An aspartate in a loop of the target, a nucleotidyltransferase family protein from Actinomycetes, marked this site, alongside a histidine, a cysteine and a partly hydrophobic helix. Nothing here was measured: all structures and outcomes were computed.

Target sequence: MVLADHVLIRLLAGLRLPPSDYVVTGSGPLLAYGLKTTVHDLDLVARGEAWDRALTHGQVSLAASGLGLRVELFDGCIEVFDHWLAGSGDVDAMIDAAVRVEGIPFMSLGDTLRWKRGLGRAKDLADIALIEHRLTVPVR

Starting minibinder, 77 residues: MSLLEYLLARAEDAESQMDIKAFVAEVVATLGFVKTRRGFSPELEDAAAEFRARPDEESFRRLKRALREAVAEERRR

The two are predicted to dock like this:
């Protein structure tokens, strides 16, 4: 499947965010790596110009995490954060470690797994299983 | 920008490019997200269903009119 055909990816492309200044997190990487064919929204962590452009397009509020700010775009289809979660470390490190898929920066599958395991949420169990299965596909 | 504003802009692009049929996929995908997030009026739903079933100029004009009304109502809130 071509990633650019997904409506959420088309919405993201229209924002013209500099790809060196953000990373798609949450469940979005599962879409990028082919583990899911749909997701409900895209979560981004952004800095610099990408953050500034998000502010001009959306509604800013305090994130539910309490750790920083959130910009909502397209009725919540895209959410942009100036932080991630407690213990996730430096935003710069997250963005710099991004993996480009069709030019779009995504959190690696390994980092996505680590983050979801750390949260321990029931809703992430299916995603964790999909990632674990992908990463254990025999190559021997 | 809201999903309805986005969809109206896409409809105007499809009209200017004279490619109304290519817009059907955009309608199905985007309105699905609108419906799950806020719902929308019976007229917008009916117009979208008609256009999806019969993507012609008449149904497109009905859909575009319904989109304009929905955006206008959204902005009055």

That aspartate, Asp75, lay among the binder's Leu3, Arg37, Arg38 and Glu74, while binder helices 1 and 2 met the target helix carrying Val7, Leu8, Arg10 and Leu11.

Trial 1 combined Arg10→Gln, at a helix 1 position without steady target contact, and Glu26→Asp in helix 2, where the glutamate formed a salt bridge with the target's own Arg10. The predicted effect was neither stronger nor weaker binding, so the start remained the current lead. Gln10 made no lasting contact and Asp26 kept the bridge, suggesting that a shorter acid sufficed.

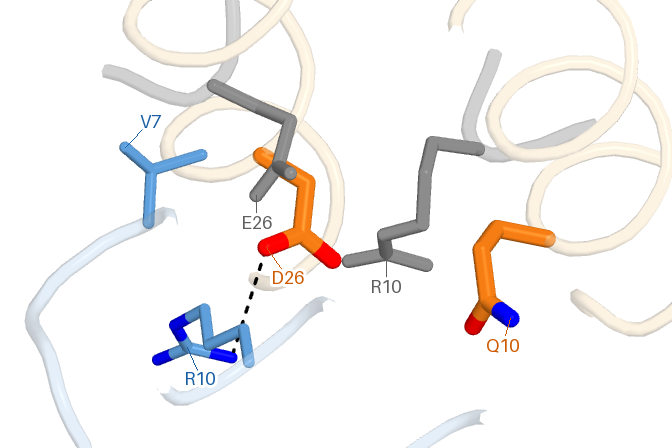
Glu26→Asp and Arg10→Gln near target Val7 and Arg10, with old side chains gray, new ones orange and target residues blue. The close-ups each come from a single predicted structure, whose polar contacts are dashed; the discussion ignores those that don't recur across predictions.

Trial 2 made Met1→His, Ser2→Ala and Arg37→Met. Met1 had backbone hydrogen bonds to target His57 and Phe74, and Ser2 grazed the site. Arg37, in helix 2, hydrogen-bonded to the backbone of target His40 and Asp75. The variant's predicted affinity was far below the current lead's. No reliable pose emerged, but methionine cannot replace arginine's side-chain hydrogen bonds, a plausible cost.

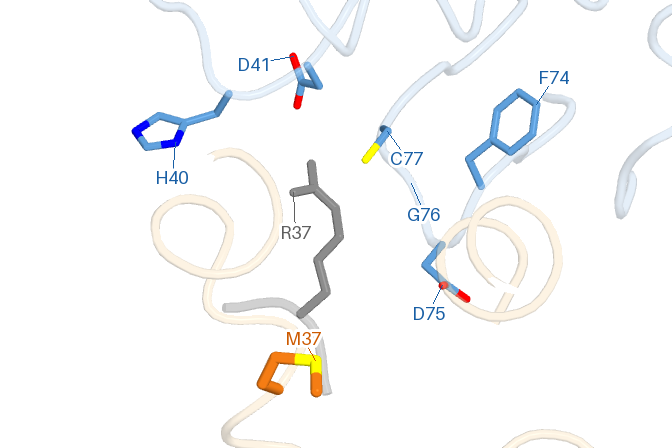
Arg37→Met, overlaid on the earlier pose, near target His40, Asp75 and Cys77.

Trial 3 joined Leu3→Tyr to Arg37→Gln and Arg38→Val. Leu3, in helix 1, nestled among target Leu11, Phe74, Asp75 and Cys77, and both arginines engaged that aspartate, Arg38 by a salt bridge. With these mutations, the modelled complex seemed far more loosely bound. Its geometry was uncertain; crowding by tyrosine and lost polar contacts were both possible causes.

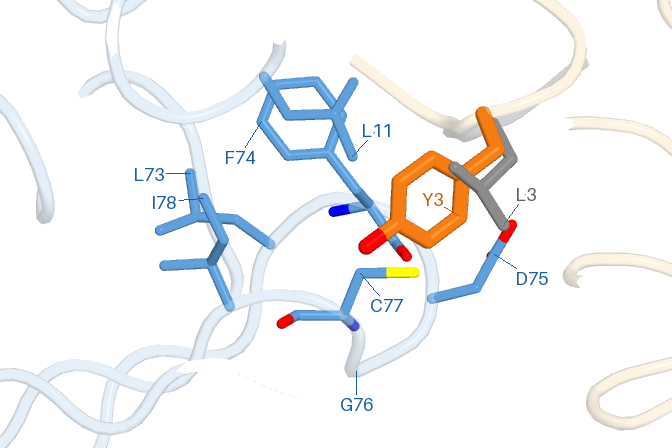
Leu3→Tyr, overlaid on the earlier pose, among target Leu11, Phe74, Asp75 and Cys77.

Trial 4 brought Ala29→Leu, Phe33→Met and Arg38→Asn. In helix 2, Ala29 touched target Val7, and Phe33 covered target Val7, Leu8, His40 and Cys77; Arg38, in the following loop, paired with target Asp75. This binder was predicted to perform like the current lead and was not kept. Leu29 added contact with target Arg10, Met33 lost target His40, and Asn38 hydrogen-bonded to the aspartate, so small gains and losses may have cancelled.

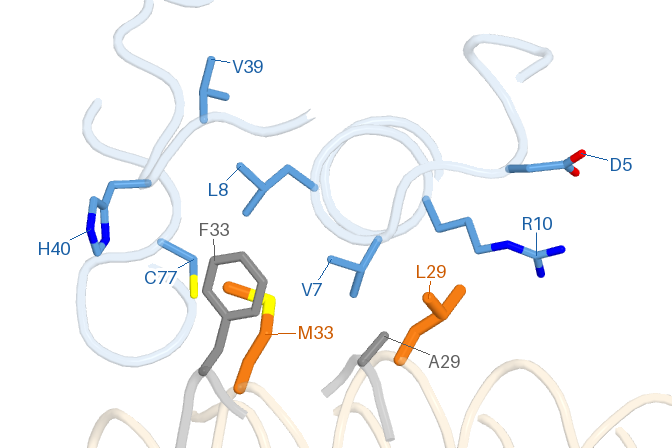
Phe33→Met and Ala29→Leu beside target Val7, Leu8, Arg10 and Cys77.

Trial 5 paired Tyr6→Met, where the helix 1 ring rested on target Leu11, with Arg37→Trp, where arginine held the target backbone. The pair was expected to make binding weaker. The binder could not be placed confidently, though a rigid indole would probably struggle to reproduce arginine's hydrogen bonds.

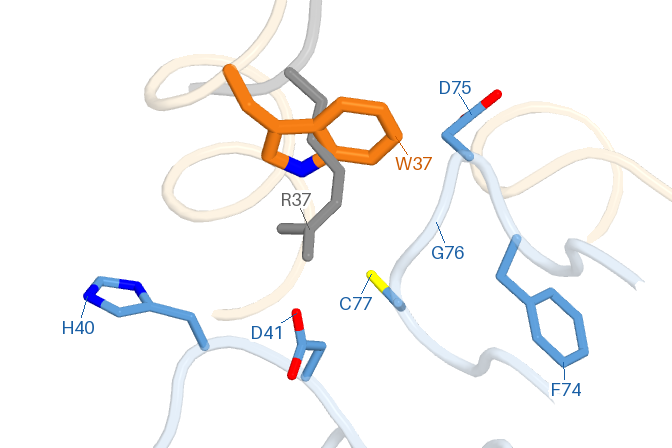
Arg37→Trp, overlaid on the earlier pose, near target His40 and Asp75.

Trial 6 made Glu26→Val, Arg37→Leu and Arg38→Gly, at residues whose polar partners were target Arg10, His40 and Asp75. My read of the prediction: probably a large loss in affinity. There was no trustworthy pose to inspect, but removing salt bridges and backbone recognition together presumably left too little to orient the binder.

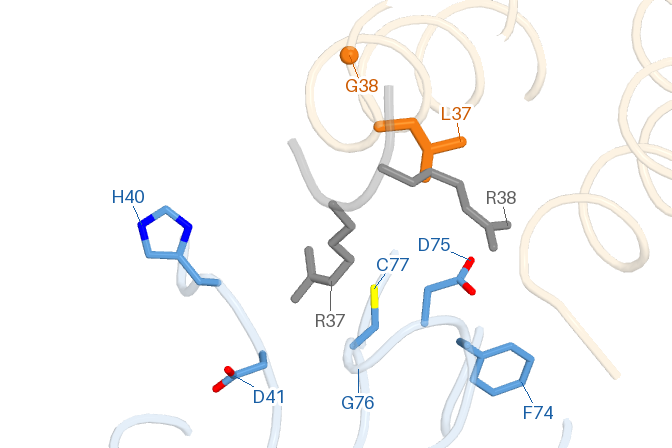
Arg37→Leu and Arg38→Gly, overlaid on the earlier pose, near target His40 and Asp75.

Trial 7 tried Tyr6→Trp and Phe33→Leu, replacing the rings against target Leu11 and the Val7 patch, respectively. The predicted effect was stronger binding, and this became the current lead. Trp6 spread across target Leu11, Gly14 and Phe74, while Leu33 retained target Val7, Leu8 and Cys77. The indole may have buried more surface, although neither mutation was tested alone.

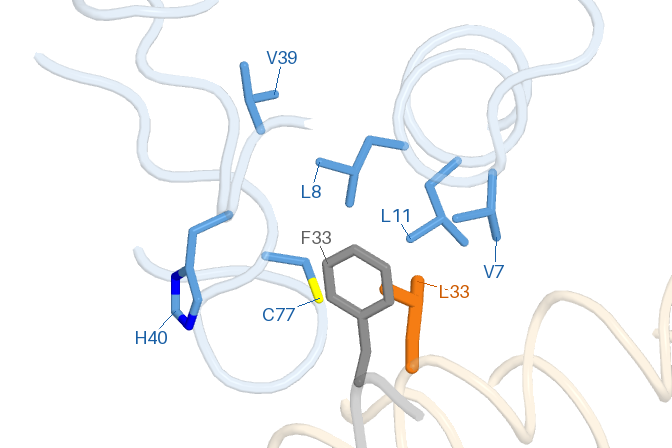
Phe33→Leu facing target Val7, Leu8, His40 and Cys77.

Trial 8 introduced Ser2→Met, Ala29→Met and Arg38→His. Ser2 had brushed the target's Asp75 loop, Ala29 sat on target Val7, and Arg38 bridged to the aspartate. Seemingly, the variant's modelled affinity was far lower than the current lead's. Without a dependable pose the cause stayed unclear, particularly as trial 4 had tolerated losing that bridge.

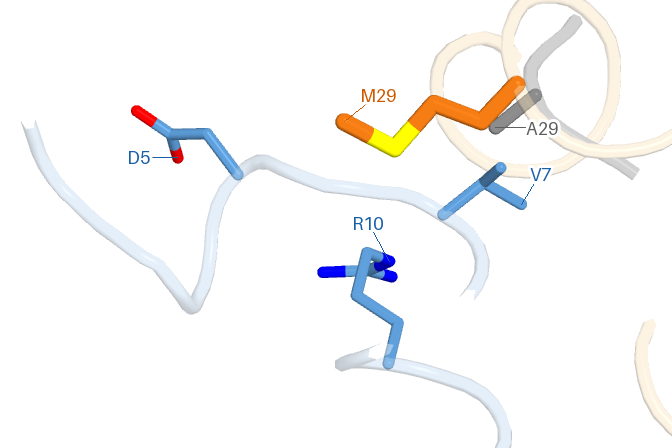
Ala29→Met near target Asp5, Val7 and Arg10.

Trial 9 placed Ala29→Gln over target Val7, together with Ile20→Val and Phe40→Leu, at positions lacking steady contacts. The computed complex seemed more tightly bound, and all three were carried forward. Gln29 still touched target Val7 and added hydrogen bonds to target Arg10 and the Asp5 backbone, while Val20 and Leu40 stayed off the interface. An amide plausibly suited this polar rim, though the other mutations could have helped indirectly.

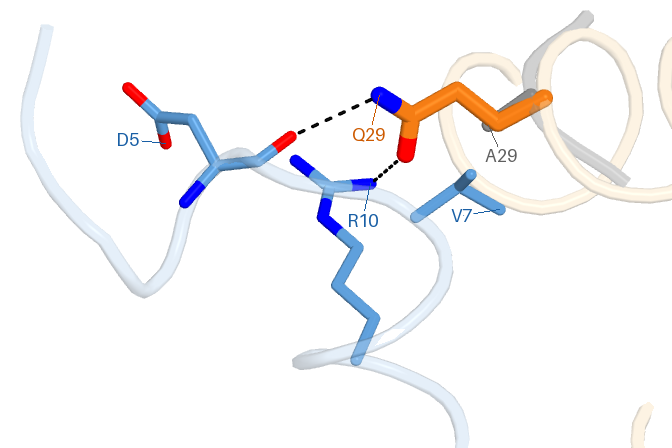
Ala29→Gln beside target Asp5, Val7 and Arg10.

Trial 10 combined Leu3→Val, Ala22→Leu and Leu33→Phe. Leu3 lay against the target's Asp75 loop, Ala22 had no steady partner, and Leu33 touched target Val7 and Cys77. In the prediction, this binder greatly underperformed the current lead. Val3 only skimmed its target neighbours, and binder Gln29 and Arg37 lost hydrogen bonding to the target backbone. Since Phe33 still packed and Leu22 stayed clear, I suspected valine was too short.

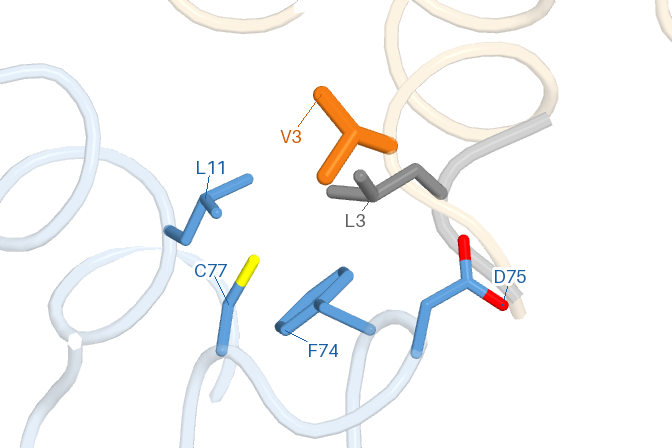
Leu3→Val among target Leu11, Phe74, Asp75 and Cys77.

Trial 11 made Thr36→His in helix 2, Gly39→Pro in the following loop and Ala48→Gly in helix 3; none of the old residues consistently touched the target. These mutations were expected to make binding much stronger, and the variant became the current lead. His36 now lay against target His40, and helix 1 contacts rearranged, bringing binder Arg10 near target Arg10. The histidine contact may have extended the interface, and proline may have stiffened the loop, but their contributions were not separated.

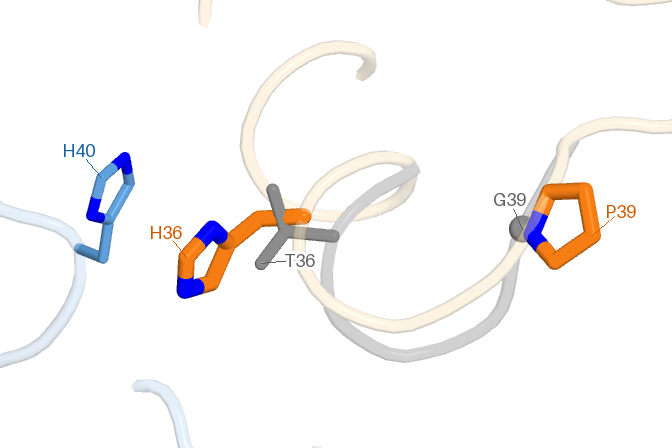
Thr36→His and Gly39→Pro near target His40, with the old binder overlaid on the new pose.

Trial 12 paired Glu26→Ala, at the salt bridge to target Arg10, with Glu57→Gln, off the interface in helix 4. My read of the model: probably a loss in affinity. Ala26 scarcely reached the target and Gln57 stayed away, making the missing bridge the likelier cause, consistent with aspartate being tolerated earlier.

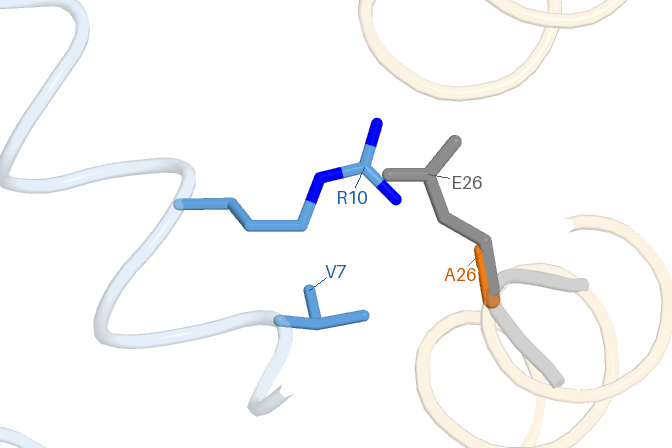
Glu26→Ala opposite target Val7 and Arg10.

Trial 13 made His36→Gly and Arg37→Met, where histidine touched target His40 and arginine linked the target's His40 and Asp75 loops. The predicted effect was much weaker binding. Gly36 lost contact, and Met37 merely leaned on the aspartate. Binder Arg38 regained its salt bridge there, apparently too little to compensate.

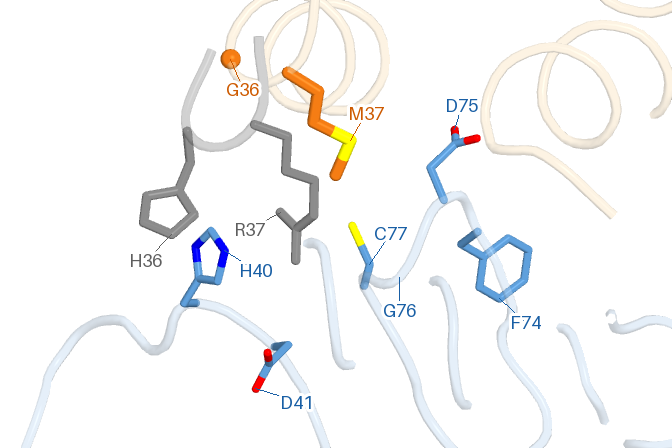
Arg37→Met and His36→Gly near target His40, Asp75 and Cys77.

Trial 14 introduced Arg10→Glu, where the binder's arginine approached target Arg10, plus Glu57→Gln and Phe60→Leu, both off the interface. Predicted affinity seemed about the same, and the current lead stood. Glu10 turned a like-charge pairing into a salt bridge, and the other two stayed clear. Perhaps water screened these charges; the contacts alone did not explain the result.

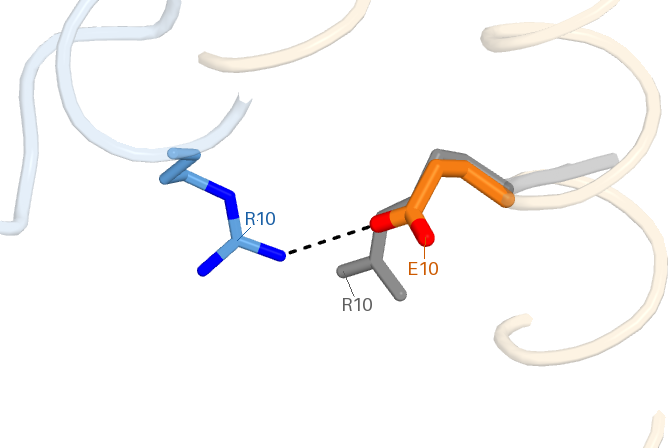
Binder Arg10→Glu beside target Arg10.

Trial 15 combined Leu3→Tyr, where leucine contacted target Phe74, Asp75 and Cys77, with His36→Glu, at the contact with target His40. With this pair, the modelled complex seemed far more loosely bound. No convincing pose was found, but tyrosine may have been too bulky, and glutamate offered no ring for packing.

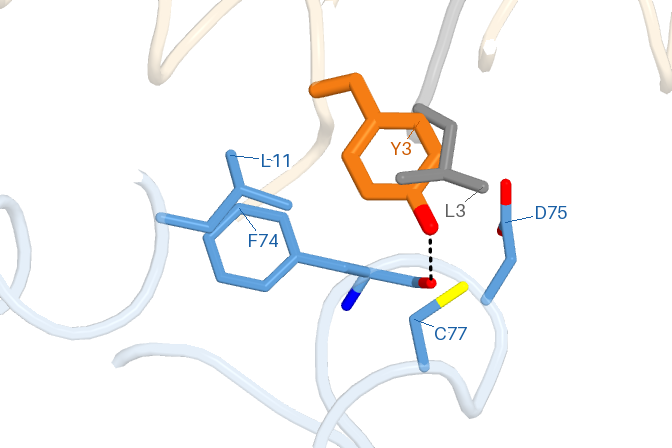
Leu3→Tyr near target Leu11, Phe74, Asp75 and Cys77.

Trial 16 altered helix 2 with Val28→Ile, Val34→Ser and His36→Thr; only the histidine had a steady partner, target His40. This binder was predicted to fall far short of the current lead. Its placement was unresolved. Earlier designs had docked with Thr36, so the valine replacements may have added to the damage by disturbing the helix.

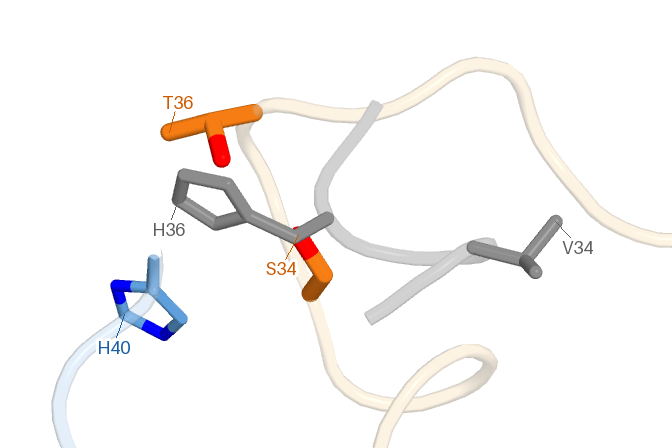
His36→Thr and Val34→Ser, overlaid on the earlier pose, near target His40.

Trial 17 made Ser2→Thr, Asp19→Glu and His36→Tyr. Ser2 grazed target Asp75, Asp19 lay in a loop off the interface, and His36 met target His40. The three mutations were expected to make binding much weaker. The pose shifted: Tyr36 settled on target Asp75 and Cys77, and binder Leu3 lost its packing against both. The larger ring may have favored a different, poorer fit.

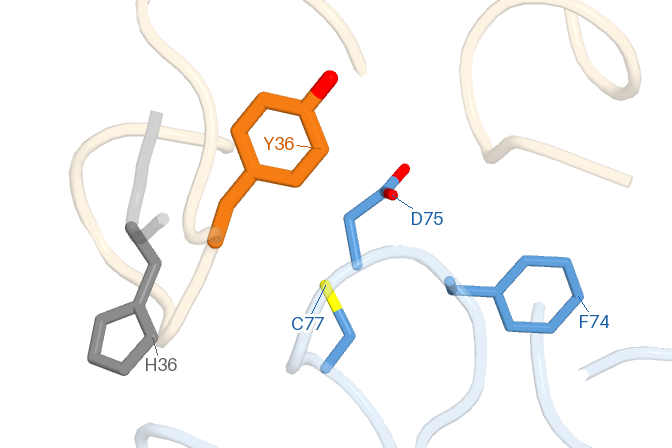
His36→Tyr near target Phe74, Asp75 and Cys77, with the old binder overlaid on the new pose.

The best design came from trial 11 and carried Tyr6→Trp, Ile20→Val, Ala29→Gln, Phe33→Leu, Thr36→His, Gly39→Pro, Phe40→Leu and Ala48→Gly. Its interface was confidently modelled, and its predicted binding was far better than the start's.

Final sequence: MSLLEWLLARAEDAESQMDVKAFVAEVVQTLGLVKHRRPLSPELEDAGAEFRARPDEESFRRLKRALREAVAEERRR

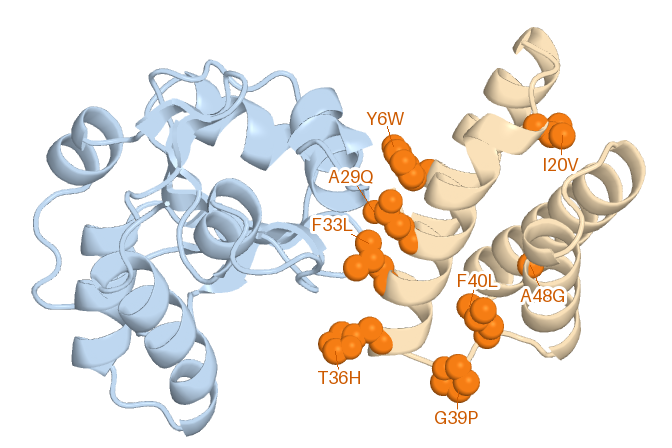
The final complex, with the target pale blue, the binder pale orange and side chains differing from the start as orange spheres.

The predictions favored a binder that held both target loops: Leu3 against target Phe74, Asp75 and Cys77, His36 against target His40, and Arg37 hydrogen-bonding to the backbone of each loop. Along the target helix, they favored hydrophobic cover from Trp6 and Leu33, glutamine at position 29 for the polar rim, and an acid at position 26 facing target Arg10. Adding a salt bridge from binder position 10 brought no evident gain. Because mutations always came in groups, these assignments remained inferences. The changes to avoid were a smaller or bulkier residue at position 3, loss of the acid at 26, and any of the replacements tried for His36 or Arg37.